Mutating a nanobody against a PELO domain

An arginine on a helix supplies the only positively charged side chain in a largely hydrophobic patch of helix and strand. The patch belongs to the target, ERF1 domain-containing 1 protein (PELO, also DOM34 or pelA) from environmental samples, whose sequence here may be a single domain. Nothing was measured in a lab: every structure and every effect comes from computer prediction.

Target sequence: MGLDETKRANEYGAIDSLIFSEKAIQSNDEQEIMNFLNDVESKGGSVYSVDATTDAGLRVTGLGGIISILRFAVESS

Starting nanobody: QVQLVQSGGGLVQAGGSLRLSCAASVRNFGYYLIGWYRQAPGKQRELVADIFNAGYTEYADSGKGRFTISRDNAKNTVYLQMNRLKPEDTAVYYCHAINLIGTGENAWGQGTQVTVSS

The predicted pose of the binder on its target:
Amino acid sequence: MGLDETKRANEYGAIDSLIFSEKAIQSNDEQEIMNFLNDVESKGGSVYSVDATTDAGLRVTGLGGIISILRFAVESS
Amino acid sequence: QVQLVQSGGGLVQAGGSLRLSCAASVRNFGYYLIGWYRQAPGKQRELVADIFNAGYTEYADSGKGRFTISRDNAKNTVYLQMNRLKPEDTAVYYCHAINLIGTGENAWGQGTQVTVSS
């Protein structure tokens, strides 16, 4: 799930947990990402950072750098 | 700690289908990226497909269009449906799970032989 899809899920308050690698911040507008992460937390979601040099961080980076666990399904279209 | 139990392999004729299963003994199944790797004799282990919830899947080119990965969160199980099997798909298939939240804890399944006869 990319950033746009994750933002849409957050509009519904659907994000239970969000995992990101610091590479996602470096690859995007930093202020936009930080504002988004804060908004996720404000809606009760948990935000986790992974070190991009670890096995988990490399896998998260390979999946796009930002991934989420949803409380409920959200239609993508 | 994390234990993975595989099933579903075997011998099949070319053009046939198999479904592999990987059941995980964890309490936080949704935290795990779970995937299938395969290793043919004399070759390196290679990714086949992996899944993190329904929104995050990856497929290697070798099986793209023929293989489908899915997960059943109620059963803590990931499935690999393999269709239109070719002799080149012959390998030992391993499931792998890695906790993406916090710990990096990971494990491999025991391996399951898939043999595709011509």

Numbering runs sequentially along each chain, not by an antibody scheme. All mutations are in the nanobody, mainly a scaffold for three binding loops, CDR1 to CDR3. Each trial is compared with the parent sequence, the best design so far. At the start, the nanobody cannot be reliably placed on the target.

1. Q: What does G30E/D50S/F52Y do across CDR1 and CDR2? A: It is predicted to diminish binding. The mutations add one acid, remove another and give a ring a hydroxyl. Neither version docks convincingly, so contacts cannot explain the drop, and the starting sequence stays.

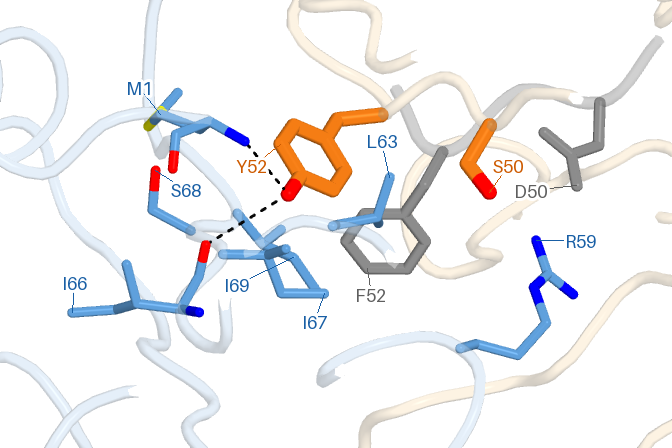
F52Y and D50S near target Arg59, Leu63 and Ile67, with old side chains gray, new ones orange and target residues blue. The close-ups each come from a single predicted structure, whose polar contacts are dashed; only those that persist from model to model count as bonds in the text.

2. Q: How does Y31S/F52N/I101A, with a mutation in each loop, fare? A: Predicted affinity is lower, and the set is dropped. All three shrink bulky side chains, which might leave less surface to bury, but there is no dependable pose to check this against.

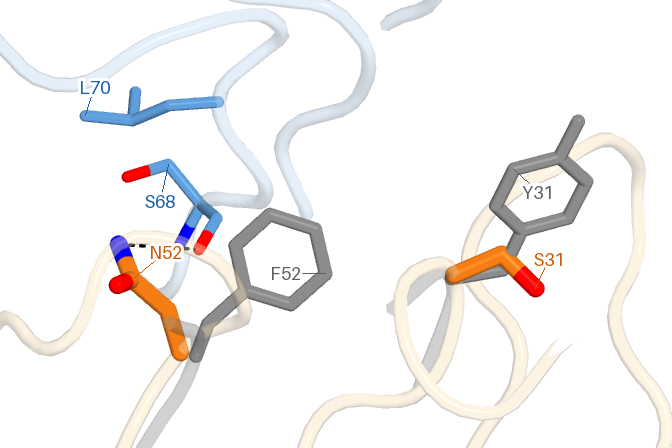
F52N and Y31S near target Ser68 and Leu70, with the old binder laid onto the new pose.

3. Q: What follows from L33W/Y56S? A: This pair is predicted to diminish binding and is not kept. CDR1 gains a large ring while CDR2 loses one. The nanobody's placement stays uncertain, so the cause is unknown.

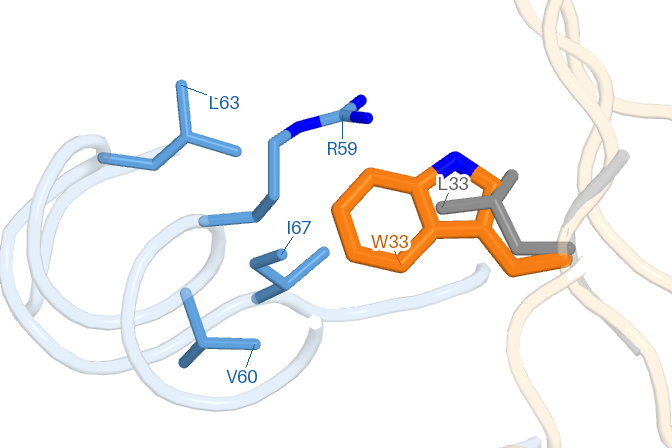
L33W near target Arg59, Val60 and Leu63, with the old binder laid onto the new pose.

4. Q: What about L33I/E58D/L100Y? A: Predicted affinity is lower, so the parent sequence stands. The mutations shift a branch in CDR1, shorten an acid in CDR2 and add a ring to CDR3, again without a trustworthy interface to interpret.

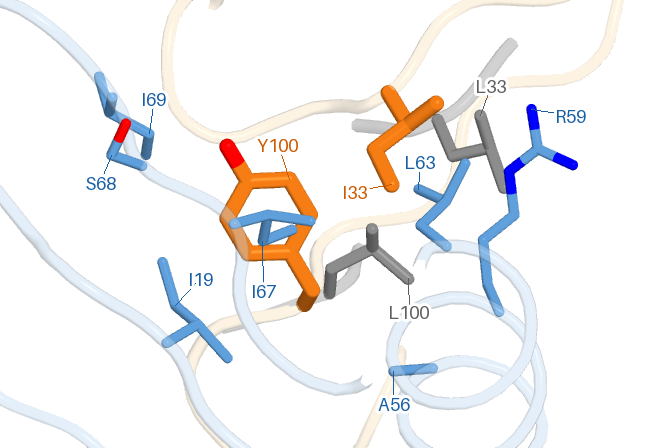
L100Y and L33I near target Ile19, Ala56 and Arg59.

5. Q: What happens with N53H in CDR2? A: It is predicted to boost binding and is carried forward. A credible pose appears, with the nanobody's His53 resting against Ile69 and Leu70 on a target strand. The flat ring plausibly helps this sequence settle on those hydrophobic side chains.

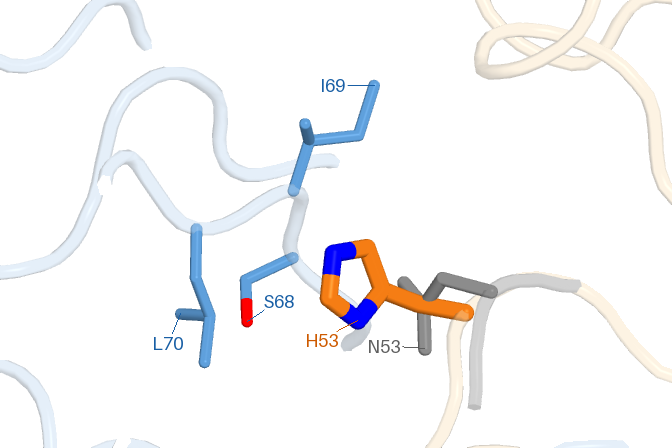
N53H beside target Ser68, Ile69 and Leu70.

6. Q: What is the effect of Y56F, which removes a hydroxyl from CDR2? A: Predicted affinity is lower, and the mutation is set aside. The nanobody's Tyr56 lies against target Met1 and Ile67 and hydrogen-bonds to target Ser68, including its backbone. With phenylalanine the pose becomes unreliable, suggesting that this parent sequence depends on the hydroxyl.

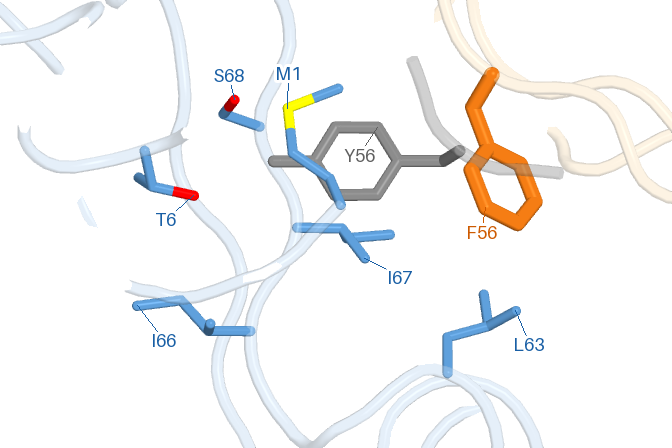
Y56F near target Met1, Ile67 and Ser68.

7. Q: And Y56F/I101P, which adds a proline in CDR3? A: The pair is predicted to boost binding, and both are kept. The nanobody's Phe56 nestles against target Met1, Ile67 and Ser68. Its Pro101 retains the isoleucine's contact with target Tyr48 but gives up Ile19 and Ile69. Nanobody Tyr37 and His96 now engage target Arg59, while some contacts with the target's helical side disappear. Comparison with trial 6 shows that proline makes the difference, perhaps by stiffening the loop.

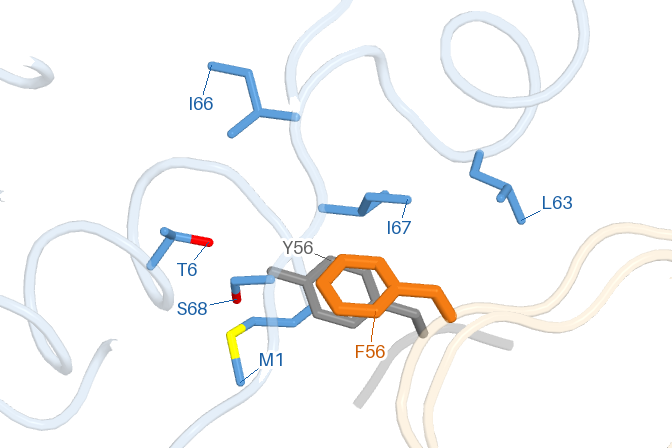
Y56F, here paired with I101P, near target Met1, Ile67 and Ser68.

8. Q: What comes of H53N, which restores the original CDR2 residue? A: Predicted affinity is higher, and asparagine is retained. The nanobody trades histidine's contact with target Ile69 for a hydrogen bond from Asn53 to the backbone of target Ser68. Given trial 5, the preferred residue evidently depends on the rest of the sequence.

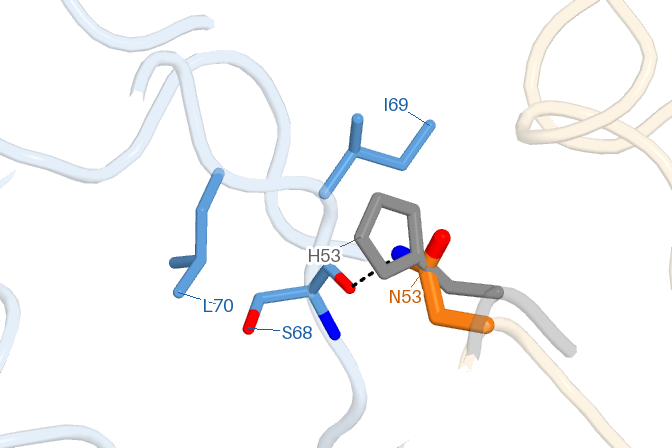
H53N beside target Ser68, Ile69 and Leu70.

9. Q: How does CDR1 respond to Y31S/L33Y? A: The pair is predicted to diminish binding sharply and is discarded. In the parent sequence, Tyr31 hydrogen-bonds to target Asp16 and leans on Ile69, while nanobody Leu33 lies along target Arg59. The variant has no convincing pose. Serine may be too short, tyrosine too bulky, or both.

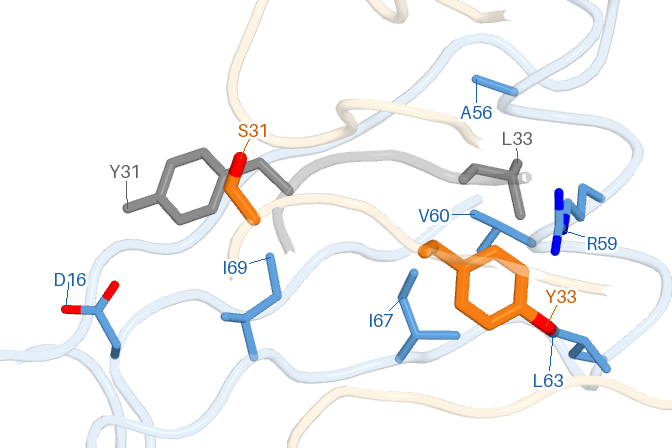
L33Y and Y31S near target Asp16, Arg59 and Ile69.

10. Q: What does G55F/E58K/G102N do in CDR2 and CDR3? A: Predicted affinity is much higher, and all three join the parent sequence. Where glycine only grazed target Met1, nanobody Phe55 presses against it and forms a backbone-to-backbone hydrogen bond. Nanobody Lys58 meets target Gly62 as glutamate did, and position 102 still makes no lasting contact. Nanobody Tyr31 also gains target Ser17, and Leu100 gains target Val60. The Met1 contact is a tempting explanation, but no mutation is isolated.

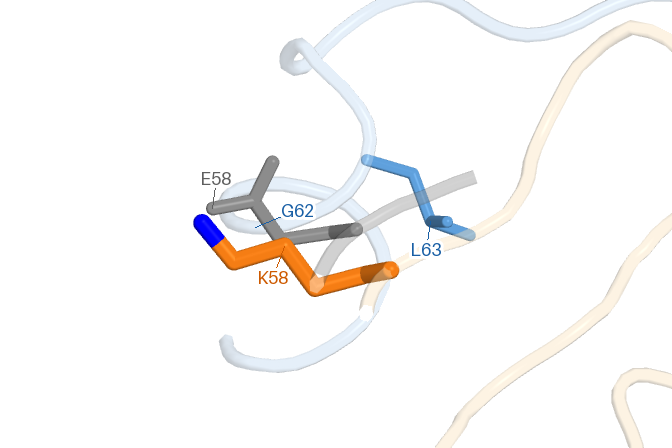
E58K beside target Gly62 and Leu63.

11. Q: What is the result of L100H in CDR3? A: It is predicted to diminish binding greatly, so leucine stays. The nanobody's Leu100 sits against target Ile19 and Val60, and with histidine the complex can no longer be modelled with confidence. A polar ring probably suits this greasy spot poorly.

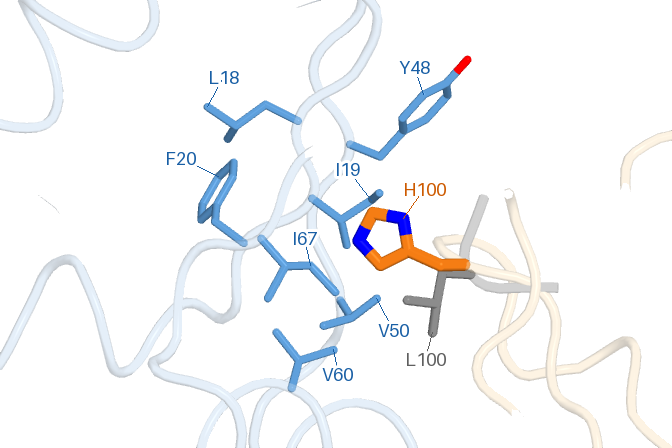
L100H near target Ile19, Val50 and Val60, with the variant laid onto the earlier pose.

12. Q: Where does F52G in CDR2 lead? A: Predicted affinity is far lower, and the mutation is rejected. The nanobody's Phe52 covers target Ile19, Ile67 and Ile69, whereas glycine merely brushes target Leu63. Nanobody Tyr31 also shifts from target Ser17 to Asp16. Removing the ring likely leaves the hydrophobic strand surface uncovered.

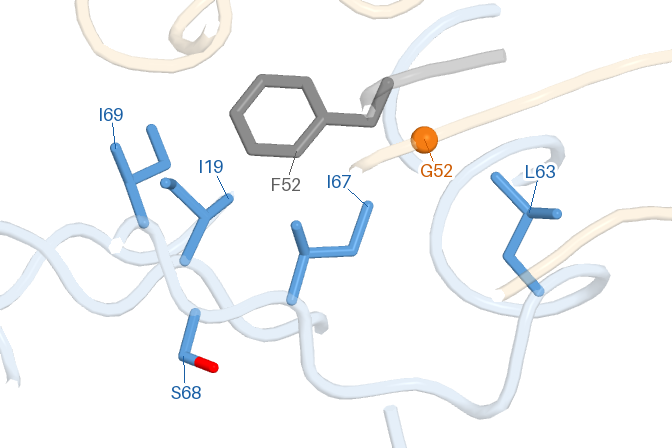
F52G near target Ile19, Leu63, Ile67 and Ile69.

13. Q: What does I34D, an acid in CDR1, bring? A: It is predicted to diminish binding steeply and is dropped. Both residues only skim target Arg59, so no salt bridge forms. Nanobody Tyr31 and Phe55 lose their packing with target Ser17 and Met1, respectively. Position 34 usually points into a nanobody's core, where a charge could unsettle the loops.

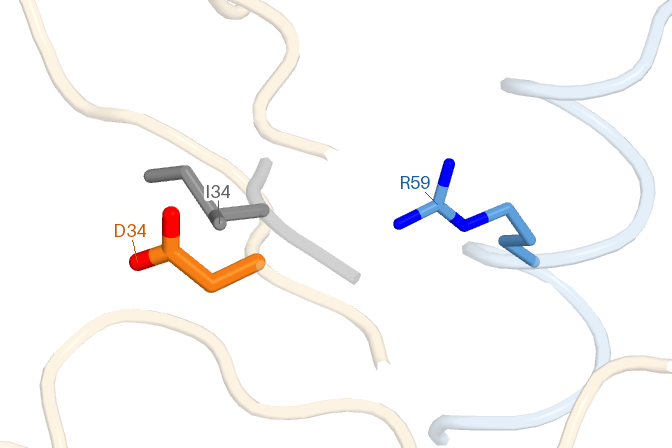
I34D near target Arg59.

14. Q: How does F55Y/L100F fare across CDR2 and CDR3? A: Predicted affinity is much lower, and neither is kept. Nanobody Phe100 adds target Val50, Ala56 and Ile67 to leucine's contacts. However, nanobody Tyr55 lacks the backbone hydrogen bond to target Met1, and Tyr31 lets go of target Ser17. Wider contact may come at the cost of fit elsewhere, though either mutation could be responsible.

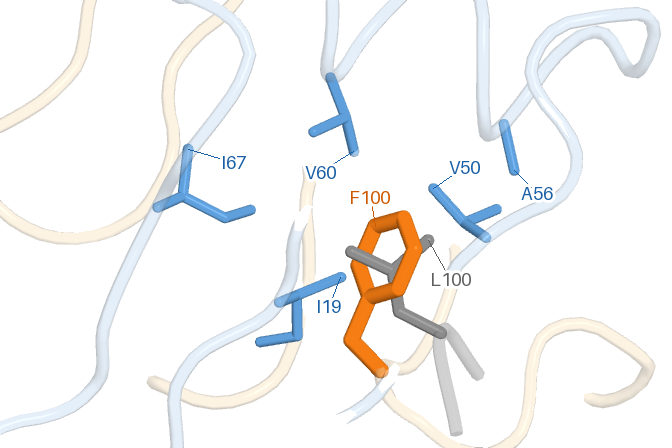
L100F among target Ile19, Val50, Ala56, Val60 and Ile67.

15. Q: What about D50V/F52W in CDR2? A: The pair is predicted to diminish binding severely, leaving the parent sequence in place. Valine cannot reproduce the salt bridge from nanobody Asp50 to target Arg59, and tryptophan may overcrowd the target isoleucines that Phe52 covers. No reliable pose remains, and the two effects cannot be separated.

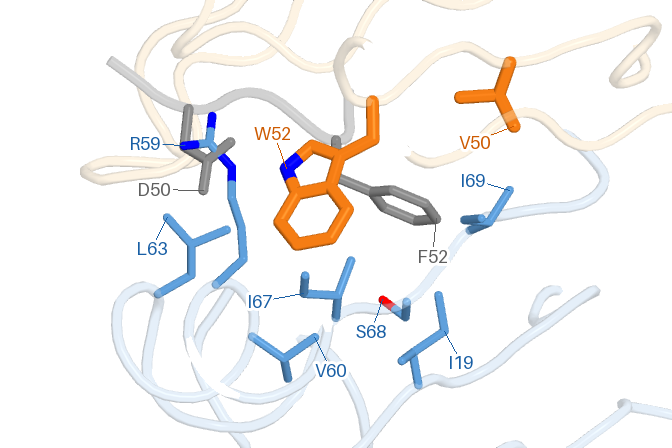
F52W and D50V near target Ile19, Arg59, Ile67 and Ile69.

16. Q: What does G30R/I34V do in CDR1? A: Predicted affinity is higher, and both are carried forward. Glycine hardly reached target Ile69, but nanobody Arg30 lies against it and forms a salt bridge with target Asp16. Nanobody Val34 stays hydrophobic and marginal to the interface, and Asp50 loses some packing with target Arg59. The new charge pair is a likely contributor, though untested alone.

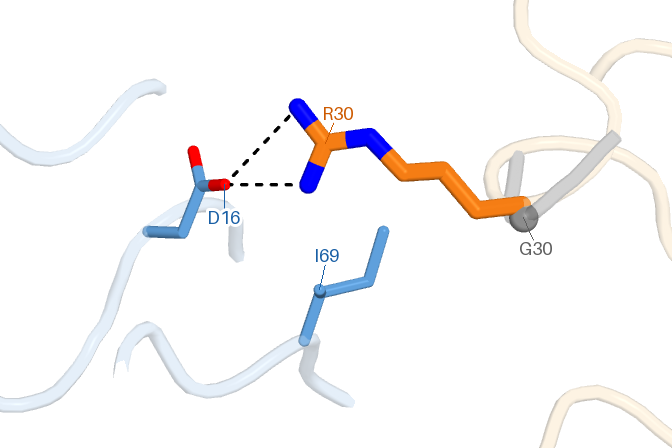
G30R beside target Asp16 and Ile69.

17. Q: What follows from R30F/L100I, in CDR1 and CDR3? A: It is predicted to diminish binding strongly and is discarded. Nanobody Phe30 keeps target Ile69 but cannot pair with Asp16, and nanobody Ile100 keeps target Ile19 but misses Val60. The backbone hydrogen bond to target Met1 also goes. Charge, shape or both may account for the drop.

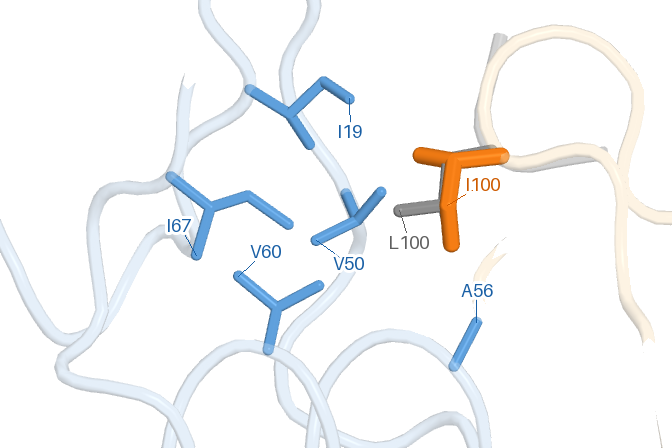
L100I near target Ile19, Val60 and Ile67.

18. Q: How does F52P play out in CDR2? A: Predicted affinity is far lower, so phenylalanine stays. Nanobody Pro52 touches target Leu63 and Ile67 but not Ile19 or Ile69. New contacts with target Leu70 appear elsewhere, while hydrogen bonds to target Ser17 and Met1 vanish. As with glycine, the side chain seems too small to span the isoleucines.

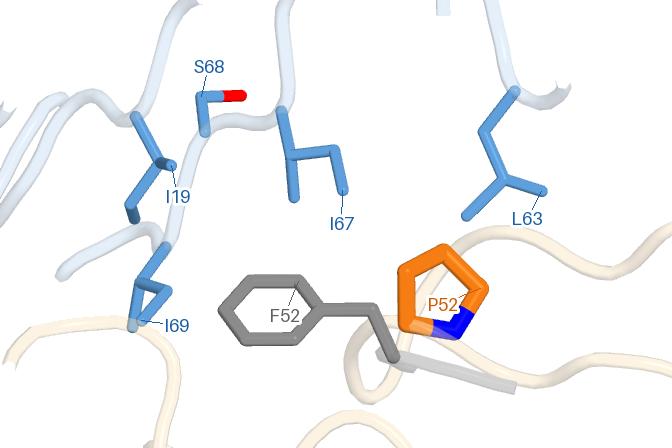
F52P near target Ile19, Leu63, Ile67 and Ile69.

19. Q: What is the effect of N53Y in CDR2? A: It is predicted to diminish binding and is not adopted. Nanobody Tyr53 rests on target Ile69 and Leu70 and hydrogen-bonds to the Leu70 backbone. The backbone bonds to target Ser68 and, from nanobody Phe55, to Met1 are lost. As in trial 8, the small amide appears to suit the remodelled interface better than a ring.

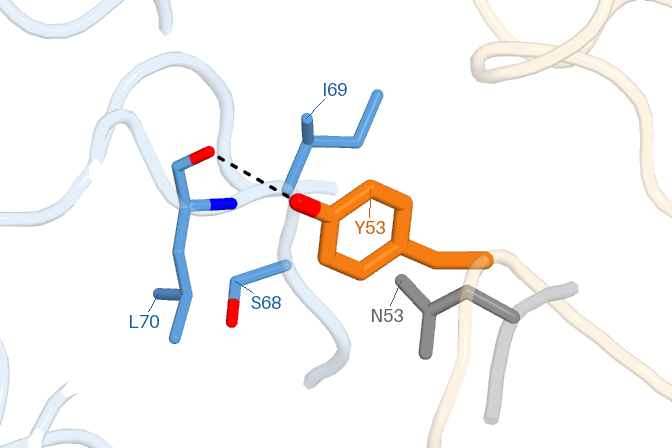
N53Y beside target Ser68, Ile69 and Leu70.

The best design comes from trial 16 and carries G30R/I34V/G55F/Y56F/E58K/I101P/G102N. Its interface is modelled with confidence, and its predicted affinity is far higher than at the start.

Final nanobody: QVQLVQSGGGLVQAGGSLRLSCAASVRNFRYYLVGWYRQAPGKQRELVADIFNAFFTKYADSGKGRFTISRDNAKNTVYLQMNRLKPEDTAVYYCHAINLPNTGENAWGQGTQVTVSS

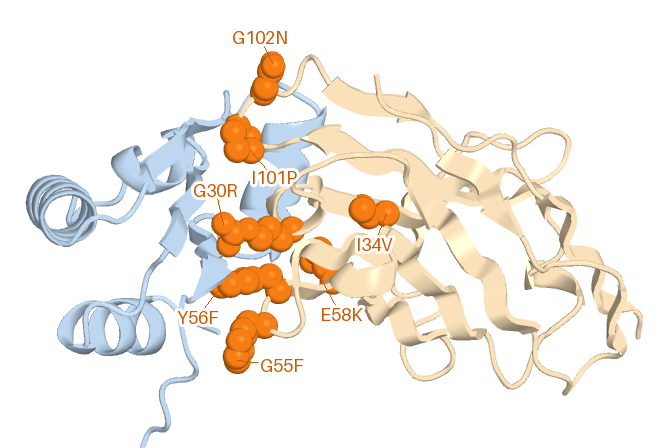
The whole final complex, with the target pale blue, the nanobody pale orange and side chains that differ from the start as orange spheres.

The predictions favor a hydrophobic center of the right shape: nanobody Phe52 across target Ile19, Ile67 and Ile69, and Leu100 against target Ile19 and Val60. Beside it, nanobody Phe55 and Phe56 cover target Met1, and Pro101 meets target Tyr48. Around this center they favor matched polar partners. Target Arg59 takes a salt bridge from nanobody Asp50 and hydrogen bonds from Tyr37 and His96. Target Asp16 pairs with nanobody Arg30, target Ser17 with nanobody Tyr31, and the target's Ser68 backbone with nanobody Asn53.

The predictions argue most directly against a small residue at nanobody position 52, a polar ring at 100, an acid at 34 and, once the interface is established, a ring at 53. They also disfavor variants that gain hydrophobic contact while losing the hydrogen bonds around it.